# Fitting a nanobody to the helices of a YdhG-like protein

How does a binder grip a helical surface where acidic side chains lie among nonpolar ones? Covering a nonpolar group is usually favorable, but covering a carboxylate strips away water that something must replace. This is the problem posed by our site, on a YdhG-like domain-containing protein from Actinomycetes.

The target sequence is: MITRPHQIDIWLDQLPPERRVEAEELAGQVRAAVDASPELDEAIKWNRLTFTAGGNWHHWVCAVSVTKRACSLLFHKGVLLDDAKSLLEGDGRYLRGMSFARAHDEPGAVAAMVRQAVDRQNDMLPD

The binder is a nanobody (VHH) that starts as: EVQLVESGGGLVKPGGSLRLSCAASGFTVGDATMAWFRQAPGKEREFVSAIFVNGSTTYVDSVKGRFTISRDNAKNSLYLQMNSLRAEDTAVYYCAARLRSPGYFDYEYYWGQGTLVTVSS

Computed backbone of the complex, before any changes:
């Protein structure tokens, strides 16, 4: 068991109980996808469980977002990811997300997207 | 038909132990996220513990080190070993499974009827 920062435990304890189970599963998928290579930093940023590599919070990798009714996995640079199964939604310039149900149904695709997001953490769209 | 049946609740003194069981039917326990929740009188239901398909587990902070979730796929059952029980653990404990609902694209929780645990002198 890896010791989590205290802020993450506080955030988890405030979630609706069913959403907490979903959030923990999504976070587990993210951690497993990279298997500490590289090790991701985790913190609560913008009221989300946010993951980044190399301490670069400006270009964070992905985040678990929770409302009363839903839990989602967000990718900061989601527009850049290969999404063959059409799991990602969103119309912003970079940000994309997927529902917990889609992530649960497609763990292999999620793992591949997390690895791509780490590899492309600092990439930008052409001007 | 999905059914979850809890057992093993009862009255126990502080510091004591109980083992809760949940017999599942209509699905395979090892293929689902399984969880324990509890609800004390006058309070909202709260998360206690979960075991995920890959076997990893998680616990609410107040029970870490005292409670252990496990499953037995051969018996299609979920368990909660509760040690070092405290008065604050008094609640109805519910077994839950997260499964895809018929006719929906999303997942929902299916619940047992609950088993009462009372921790009292």
């Amino acid at each position: 068991m890896i010791t989590r920062p205290h802020q993450i435990d506080i955030w988890l304890d405030q979630l609706p109980p069913e959403r907490r189970v979903e959030a923990e599963e999504l976070a587990g998928q993210v951690r497993a996808a990279v298997d500490a290579s590289p090790e991701l930093d985790e913190a609560i940023k913008w009221n989300r469980l946010t993951f980044t590599a190399g301490g670069n919070w400006h270009h964070w990798v992905c985040a678990v977002s929770v409302t009363k009714r839903a839990c989602s996995l967000l990718f900061h640079k989601g527009v850049l990811l290969d999404d063959a199964k059409s799991l990602l939604e969103g119309d912003g310039r970079y940000l994309r997300g997927m529902s917990f149900a889609r992530a649960h149904d497609e763990p292999g695709a999620v793992a591949a997207m997390v690895r791509q997001a780490v590899d492309r953490q600092n990439d930008m769209l052409p001007d | 038909e999905v059914q979850l049946v809890e057992s093993g609740g009862g009255l126990v003194k502080p510091g004591g132990s109980l083992r809760l069981s949940c017999a599942a039917s209509g699905f395979t326990v090892g293929d689902a996220t399984m969880a324990w929740f509890r609800q004390a009188p006058g309070k909202e239901r709260e998360f206690v513990s979960a075991i995920f398909v890959n076997g990893s587990t998680t616990y609410v902070d107040s029970v870490k080190g005292r409670f252990t979730i496990s499953r037995d796929n051969a018996k299609n059952s979920l368990y909660l070993q509760m040690n070092s029980l405290r008065a604050e653990d008094t609640a109805v404990y519910y077994c839950a499974a997260r499964l895809r609902s018929p006719g929906y694209f999303d997942y929902e929780y299916y619940w047992g009827q609950g088993t009462l645990v009372t921790v009292s002198s």

Numbering runs sequentially along each chain, without an antibody scheme. All structures and binding changes here are computed, and none is measured in the lab. Each design makes one substitution in the incumbent, the best design so far, and is compared with it.

## A50L

Compare the A50L variant with the starting design: which is predicted to bind more tightly? The starting design is. Leucine adds nonpolar bulk at position 50 in the binder's CDR2, but neither molecule can be placed reliably on the target. The comparison is therefore uncertain, and there are no contacts to explain it. Alanine stays.

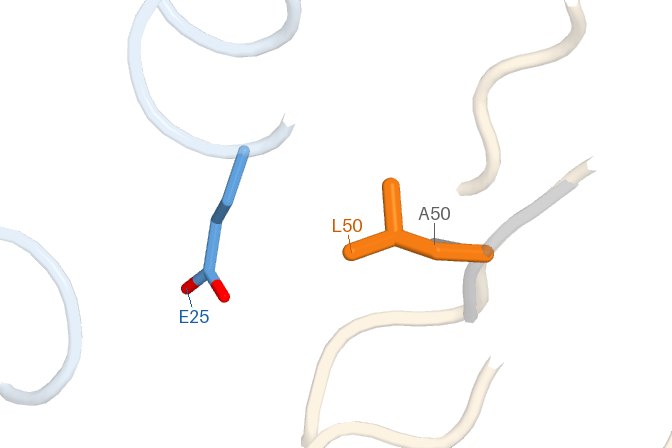
A50L near target E25, with the old binder laid onto the new pose, the old side chain gray, the new one orange and the target residue blue. Throughout, dashed lines are the polar contacts of just the one model drawn; the text counts only contacts that most of the models share.

## F105S

With F105S, is modelled binding tightened or loosened? Greatly tightened, by the look of it. The nanobody now takes up a credible pose, in which its CDR3 residue S105 just grazes target A101. So faint a contact cannot explain the gain. Trading phenylalanine for a small polar residue may let this version of the loop settle differently. F105S is carried forward.

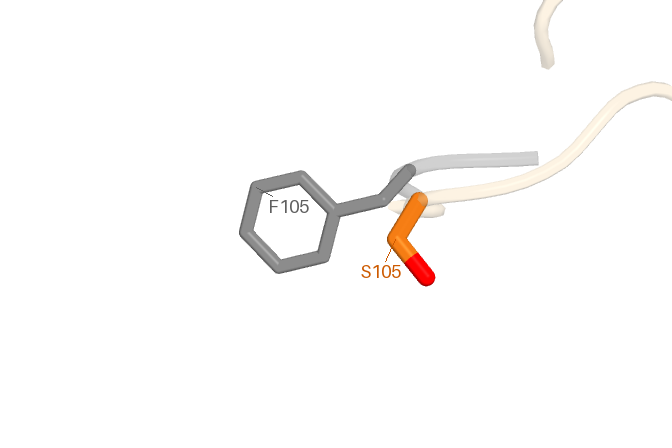
F105S in the binder, with no target residue close enough to be drawn.

## A50I

Does A50I improve the predicted affinity for the target? No, it drops steeply. In the incumbent, binder A50 lightly brushes target V21, whereas with isoleucine the nanobody has no dependable placement. Since leucine also fares worse than alanine, a reasonable inference is that this spot has little room for a large aliphatic side chain.

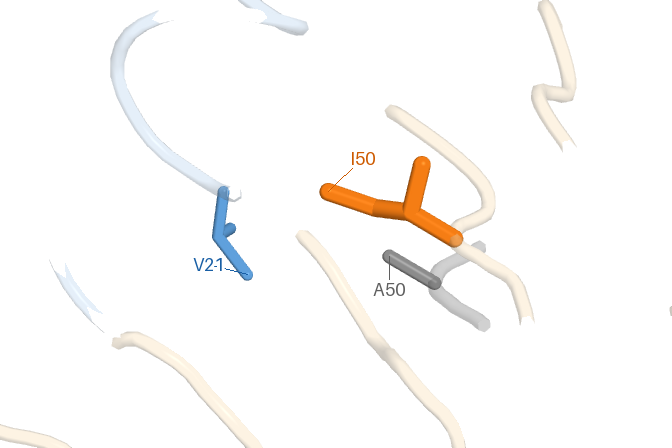
A50I in the binder, shown with target V21.

## Y104G

Set the Y104G variant beside the incumbent: which is expected to bind more tightly? The Y104G variant. Neither tyrosine nor glycine at this CDR3 position keeps a lasting contact with the target, so the cause appears indirect. Glycine allows backbone angles that other residues resist, which might help the loop present its other side chains. Y104G joins F105S in the incumbent.

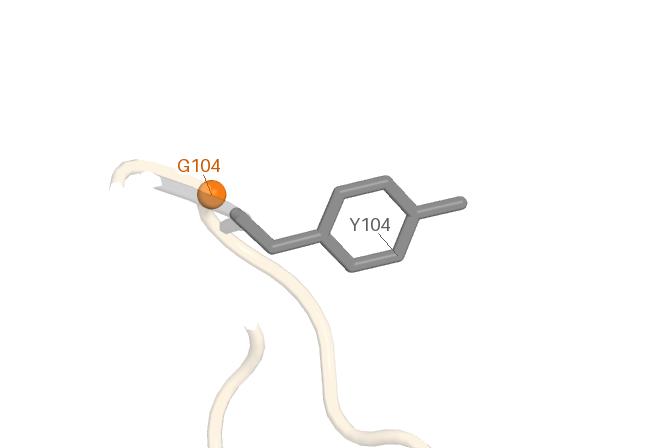
Y104G in the binder, with no target residue near enough to show.

## Y107F

Does Y107F tighten or loosen the computed binding? Seemingly neither. Binder Y107, in CDR3, lies against target A101, H104 and D105 and hydrogen bonds to D105. Phenylalanine lacks the hydroxyl and rests on target F100, A101 and H104. Elsewhere, binder T33 loses its hydrogen bond to target E25, and binder F37 leaves target V21.

The ring's packing may make up for these losses. With no advantage to the variant, the incumbent keeps tyrosine.

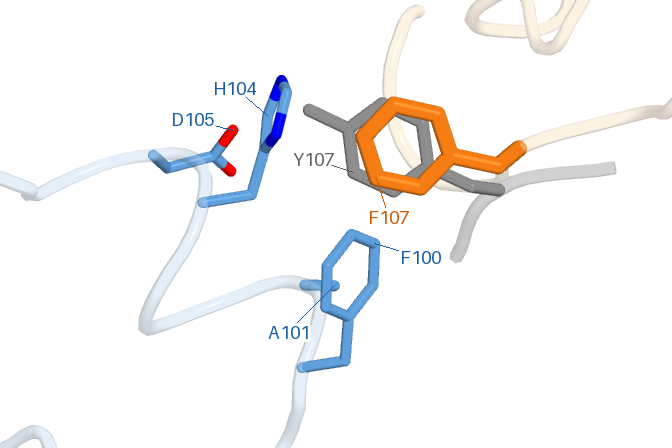
Y107F with target F100, A101, H104 and D105.

## Y109R

Can you tell whether Y109R improves the predicted affinity? It falls sharply. Binder Y109, in CDR3, leans on target E18 and hydrogen bonds to its backbone. With arginine, the complex no longer has a trustworthy pose. A positive charge looks like a natural partner for glutamate, but it apparently cannot replace a rigid ring that holds a hydrogen bond donor in place.

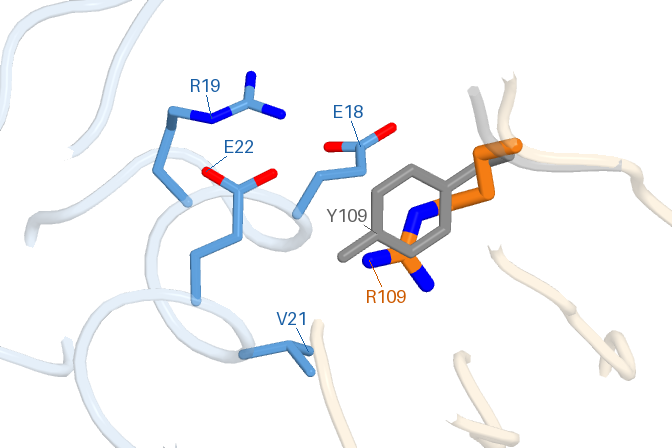
Y109R, with the variant laid onto the earlier design's pose, beside target E18, R19, V21 and E22.

## R98L

Which is predicted to hold the target more tightly, the R98L variant or the incumbent? The R98L variant, by a wide margin. Binder R98, in CDR3, forms a salt bridge with target E25 and rests against target F100. Leucine gives up the bridge and keeps the contact with F100. Meanwhile, binder F37 gains packing against target E18, and binder K64 no longer sits close to the like-charged target R4.

Leucine plausibly suits the phenyl ring without the cost of partly burying a charge, though the shifts elsewhere may contribute too. R98L is carried forward with F105S and Y104G.

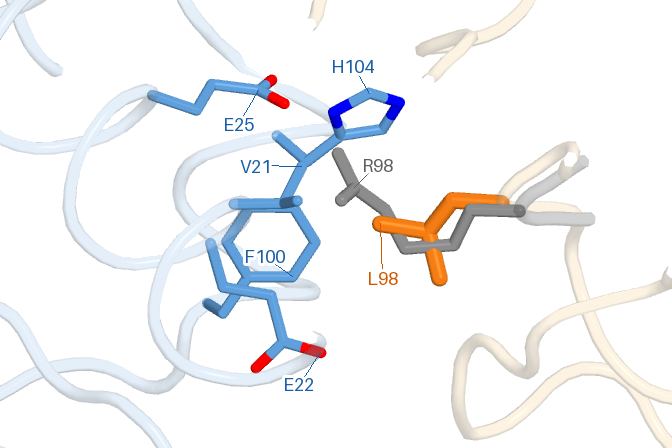
R98L with target V21, E22, E25, F100 and H104.

## L98I

With L98I, is modelled binding tightened or loosened? Much loosened, it appears. Isoleucine still meets target F100, and binder Y109 even gains a hydrogen bond to target E22, but binder K64 is again near target R4. Isoleucine branches closer to the backbone than leucine does, which may change how the nanobody sits. Nonpolar character alone seems insufficient here, and leucine stays.

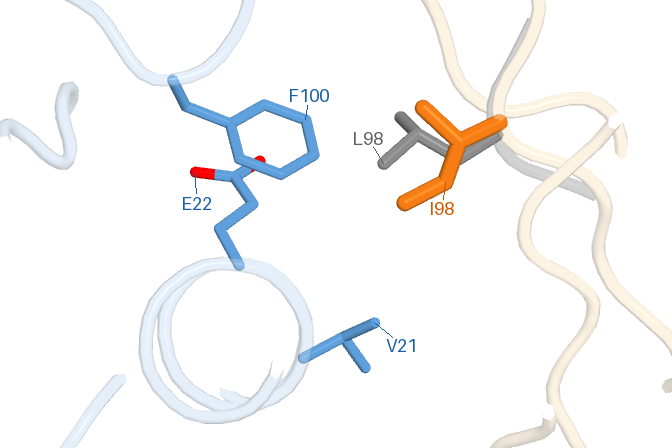
L98I with target V21, E22 and F100.

## Y109P

Does Y109P raise the expected affinity? No, it lowers it greatly. Proline still touches target E18 but lacks tyrosine's hydrogen bond to that residue's backbone. E18 also loses its packing with binder F37 and its salt bridge with binder R45. This suggests that Y109 helps organize a cluster of contacts around the glutamate, a role that a short, backbone-constraining residue fills poorly.

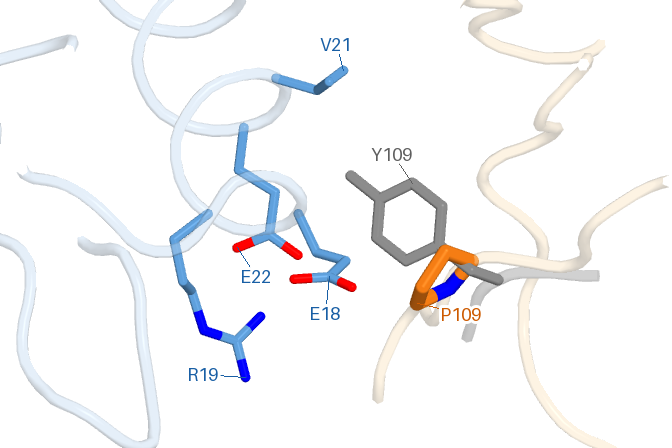
Y109P with target E18, R19, V21 and E22.

## Y109K

Compare the Y109K variant with the incumbent: which has the tighter predicted binding? The incumbent, by far. Where tyrosine covers target E18 and bonds to its backbone, lysine leaves the nanobody without a reliable position on the target. As with arginine, a flexible cation seems a poor replacement for tyrosine's shape, even beside an acidic residue.

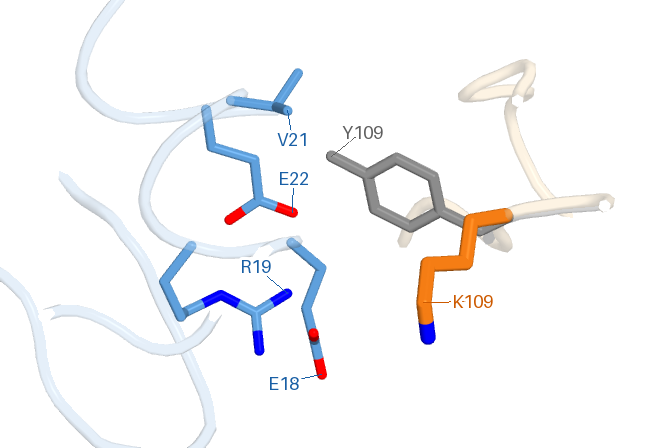
Y109K with target E18, R19, V21 and E22.

## Y107P

Is computed binding tighter or looser with Y107P? Far looser. Proline contacts target F100, A101 and H104, but gives up tyrosine's packing and hydrogen bond with target D105. Binder R100 now lies against D105, while binder F37 comes off target E18.

Phenylalanine reaches the same target residues as proline without a penalty, in an earlier incumbent. The likelier trouble is therefore the missing aromatic ring or proline's restraint on the loop.

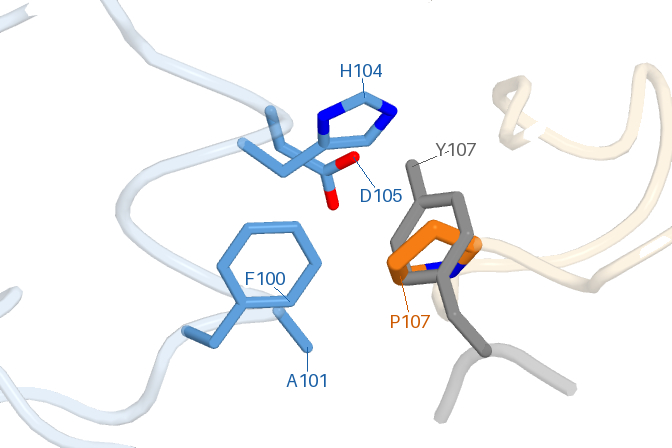
Y107P with target F100, A101, H104 and D105.

## D31S

Would you say that D31S improves the predicted affinity? No, it holds steady. Removing a negative charge might seem helpful against an acidic site, but neither aspartate nor serine at this CDR1 position engages the target consistently. The charge probably lies too far away to matter, and the incumbent keeps D31.

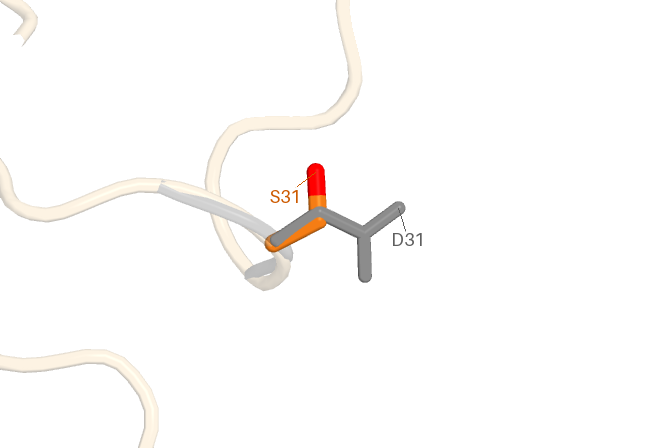
D31S in the binder, with no target residue within drawing distance.

## S105Y

Between the S105Y variant and the incumbent, which is modelled to bind more tightly? Neither; they look equivalent. Tyrosine, like serine, only skims target A101.

The earlier gain from F105S thus cannot mean that this position excludes aromatic rings. Tyrosine's hydroxyl may matter, or the loop may be more tolerant now that it carries G104 and L98. The contacts do not decide between these readings, and serine stays.

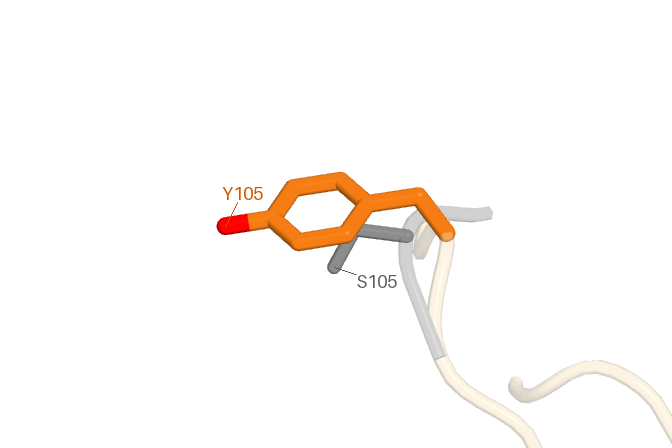
S105Y in the binder, with no target residue close enough to appear.

## Y59G

With Y59G, is predicted binding tightened or loosened? Neither, it seems. Binder Y59, in CDR2, makes only glancing contact with target R20, and glycine has no persistent contact at all. That a whole ring can go with so little effect suggests it contributes little to the interface. The incumbent is unchanged.

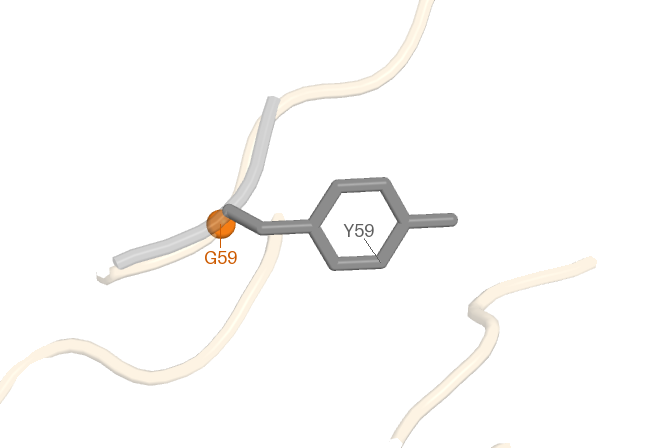
Y59G in the binder, with no target residue near enough to be drawn.

## T33A

Does T33A improve the computed affinity? No, it drops. Binder T33, in CDR1, hydrogen bonds to target E25, while alanine has no hydroxyl and scarcely reaches it. Binder F52 gains contact with target V21, apparently without making up the difference. A small donor seems useful beside this carboxylate, so threonine stays.

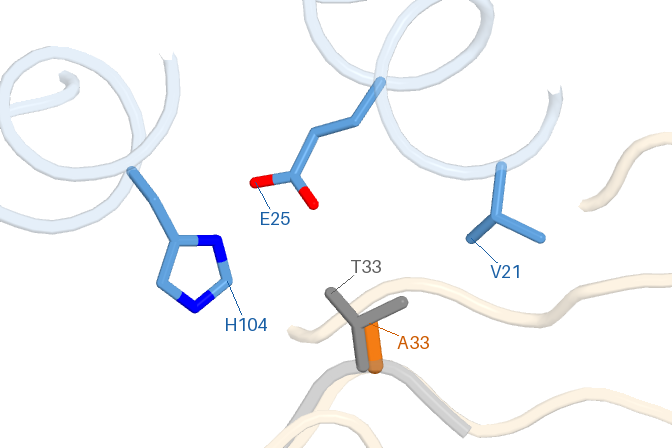
T33A with target V21, E25 and H104.

## Y107D

Weigh the Y107D variant against the incumbent: which is expected to bind more tightly? The incumbent, by a long way. Aspartate touches target F100 and H104, but loses A101 and puts a negative charge beside target D105, where tyrosine offers a hydrogen bond. Repulsion and the loss of the ring probably both hurt, and a new salt bridge between binder K64 and target D9 does not rescue the design.

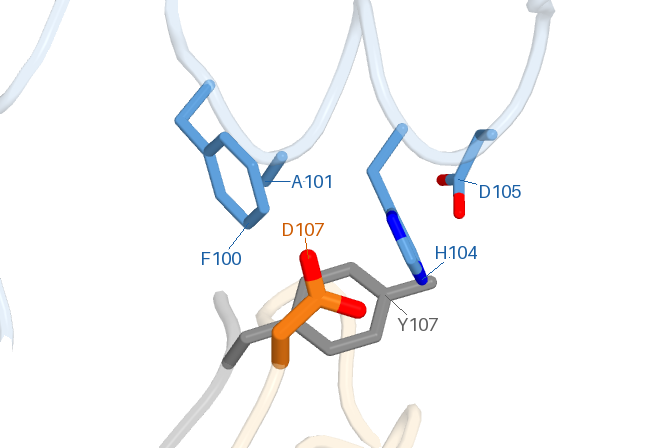
Y107D with target F100, A101, H104 and D105.

## Y107H

Is the predicted affinity improved by Y107H? No, it declines. Histidine keeps the contacts with target A101 and H104 and a hydrogen bond to target D105, although it no longer lies against D105. Phenylalanine lacks that bond yet matches tyrosine in an earlier incumbent. Together, these results suggest that a larger, less polar ring matters more here than the hydrogen bond. Tyrosine stays.

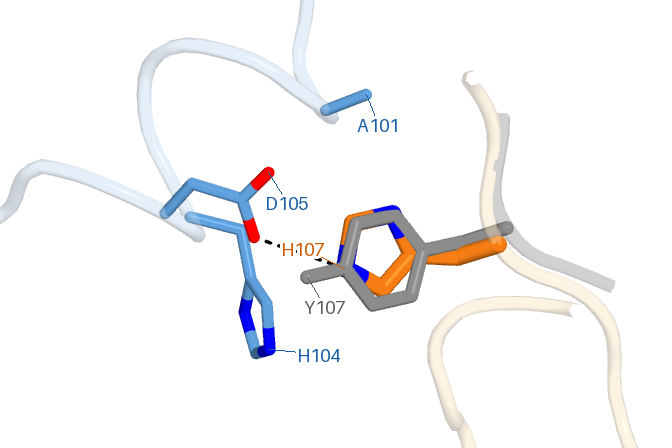
Y107H with target A101, H104 and D105.

## What this target wants from a binder

The best design overall carries R98L, Y104G and F105S. Its predicted binding is far better than that of the start, and its interface is modelled with confidence.

Its sequence is: EVQLVESGGGLVKPGGSLRLSCAASGFTVGDATMAWFRQAPGKEREFVSAIFVNGSTTYVDSVKGRFTISRDNAKNSLYLQMNSLRAEDTAVYYCAALLRSPGGSDYEYYWGQGTLVTVSS

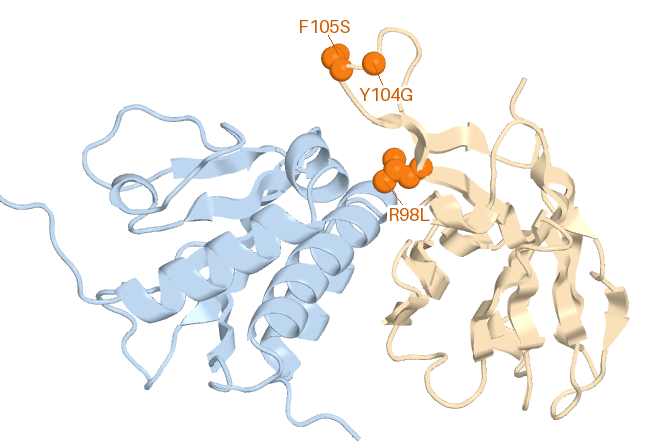
The whole final complex, with the target pale blue, the binder pale orange and the substitutions R98L, Y104G and F105S as orange spheres.

The predictions favor an interface built on closely fitting CDR3 side chains. Binder position 98 does best with leucine against target F100. Position 107 calls for tyrosine or phenylalanine over target A101 and H104, and position 109 for tyrosine, which covers target E18 and bonds to its backbone. Outside CDR3, they favor threonine at 33 as a donor to target E25, and a small residue, alanine, at 50. Glycine at 104 and serine at 105 seem to help indirectly, with tyrosine an equal at 105 in the final loop. Positions 31 and 59 tolerate the substitutions tried.

Other modelled contacts surround these, though no substitution tests them. In the binder's framework, F37 covers target P17, E18 and V21, and F47 covers target P17, R20 and V21. Binder W111 rests on target E18, with which binder R45 forms a salt bridge. In CDR2, F52 lies along target E24 and E25, and T58 hydrogen bonds to E24. Binder R100 pairs with target D105, while binder D61 remains near the like-charged target D9.

The predictions argue against aliphatic bulk at binder position 50, isoleucine or arginine at 98, proline at 107 or 109, and aspartate or histidine at 107. They also disfavor trading Y109 for a positive charge. Acidic as this site is, they favor well-shaped nonpolar and aromatic side chains at these CDR3 contacts, with hydrogen bonds and salt bridges around them.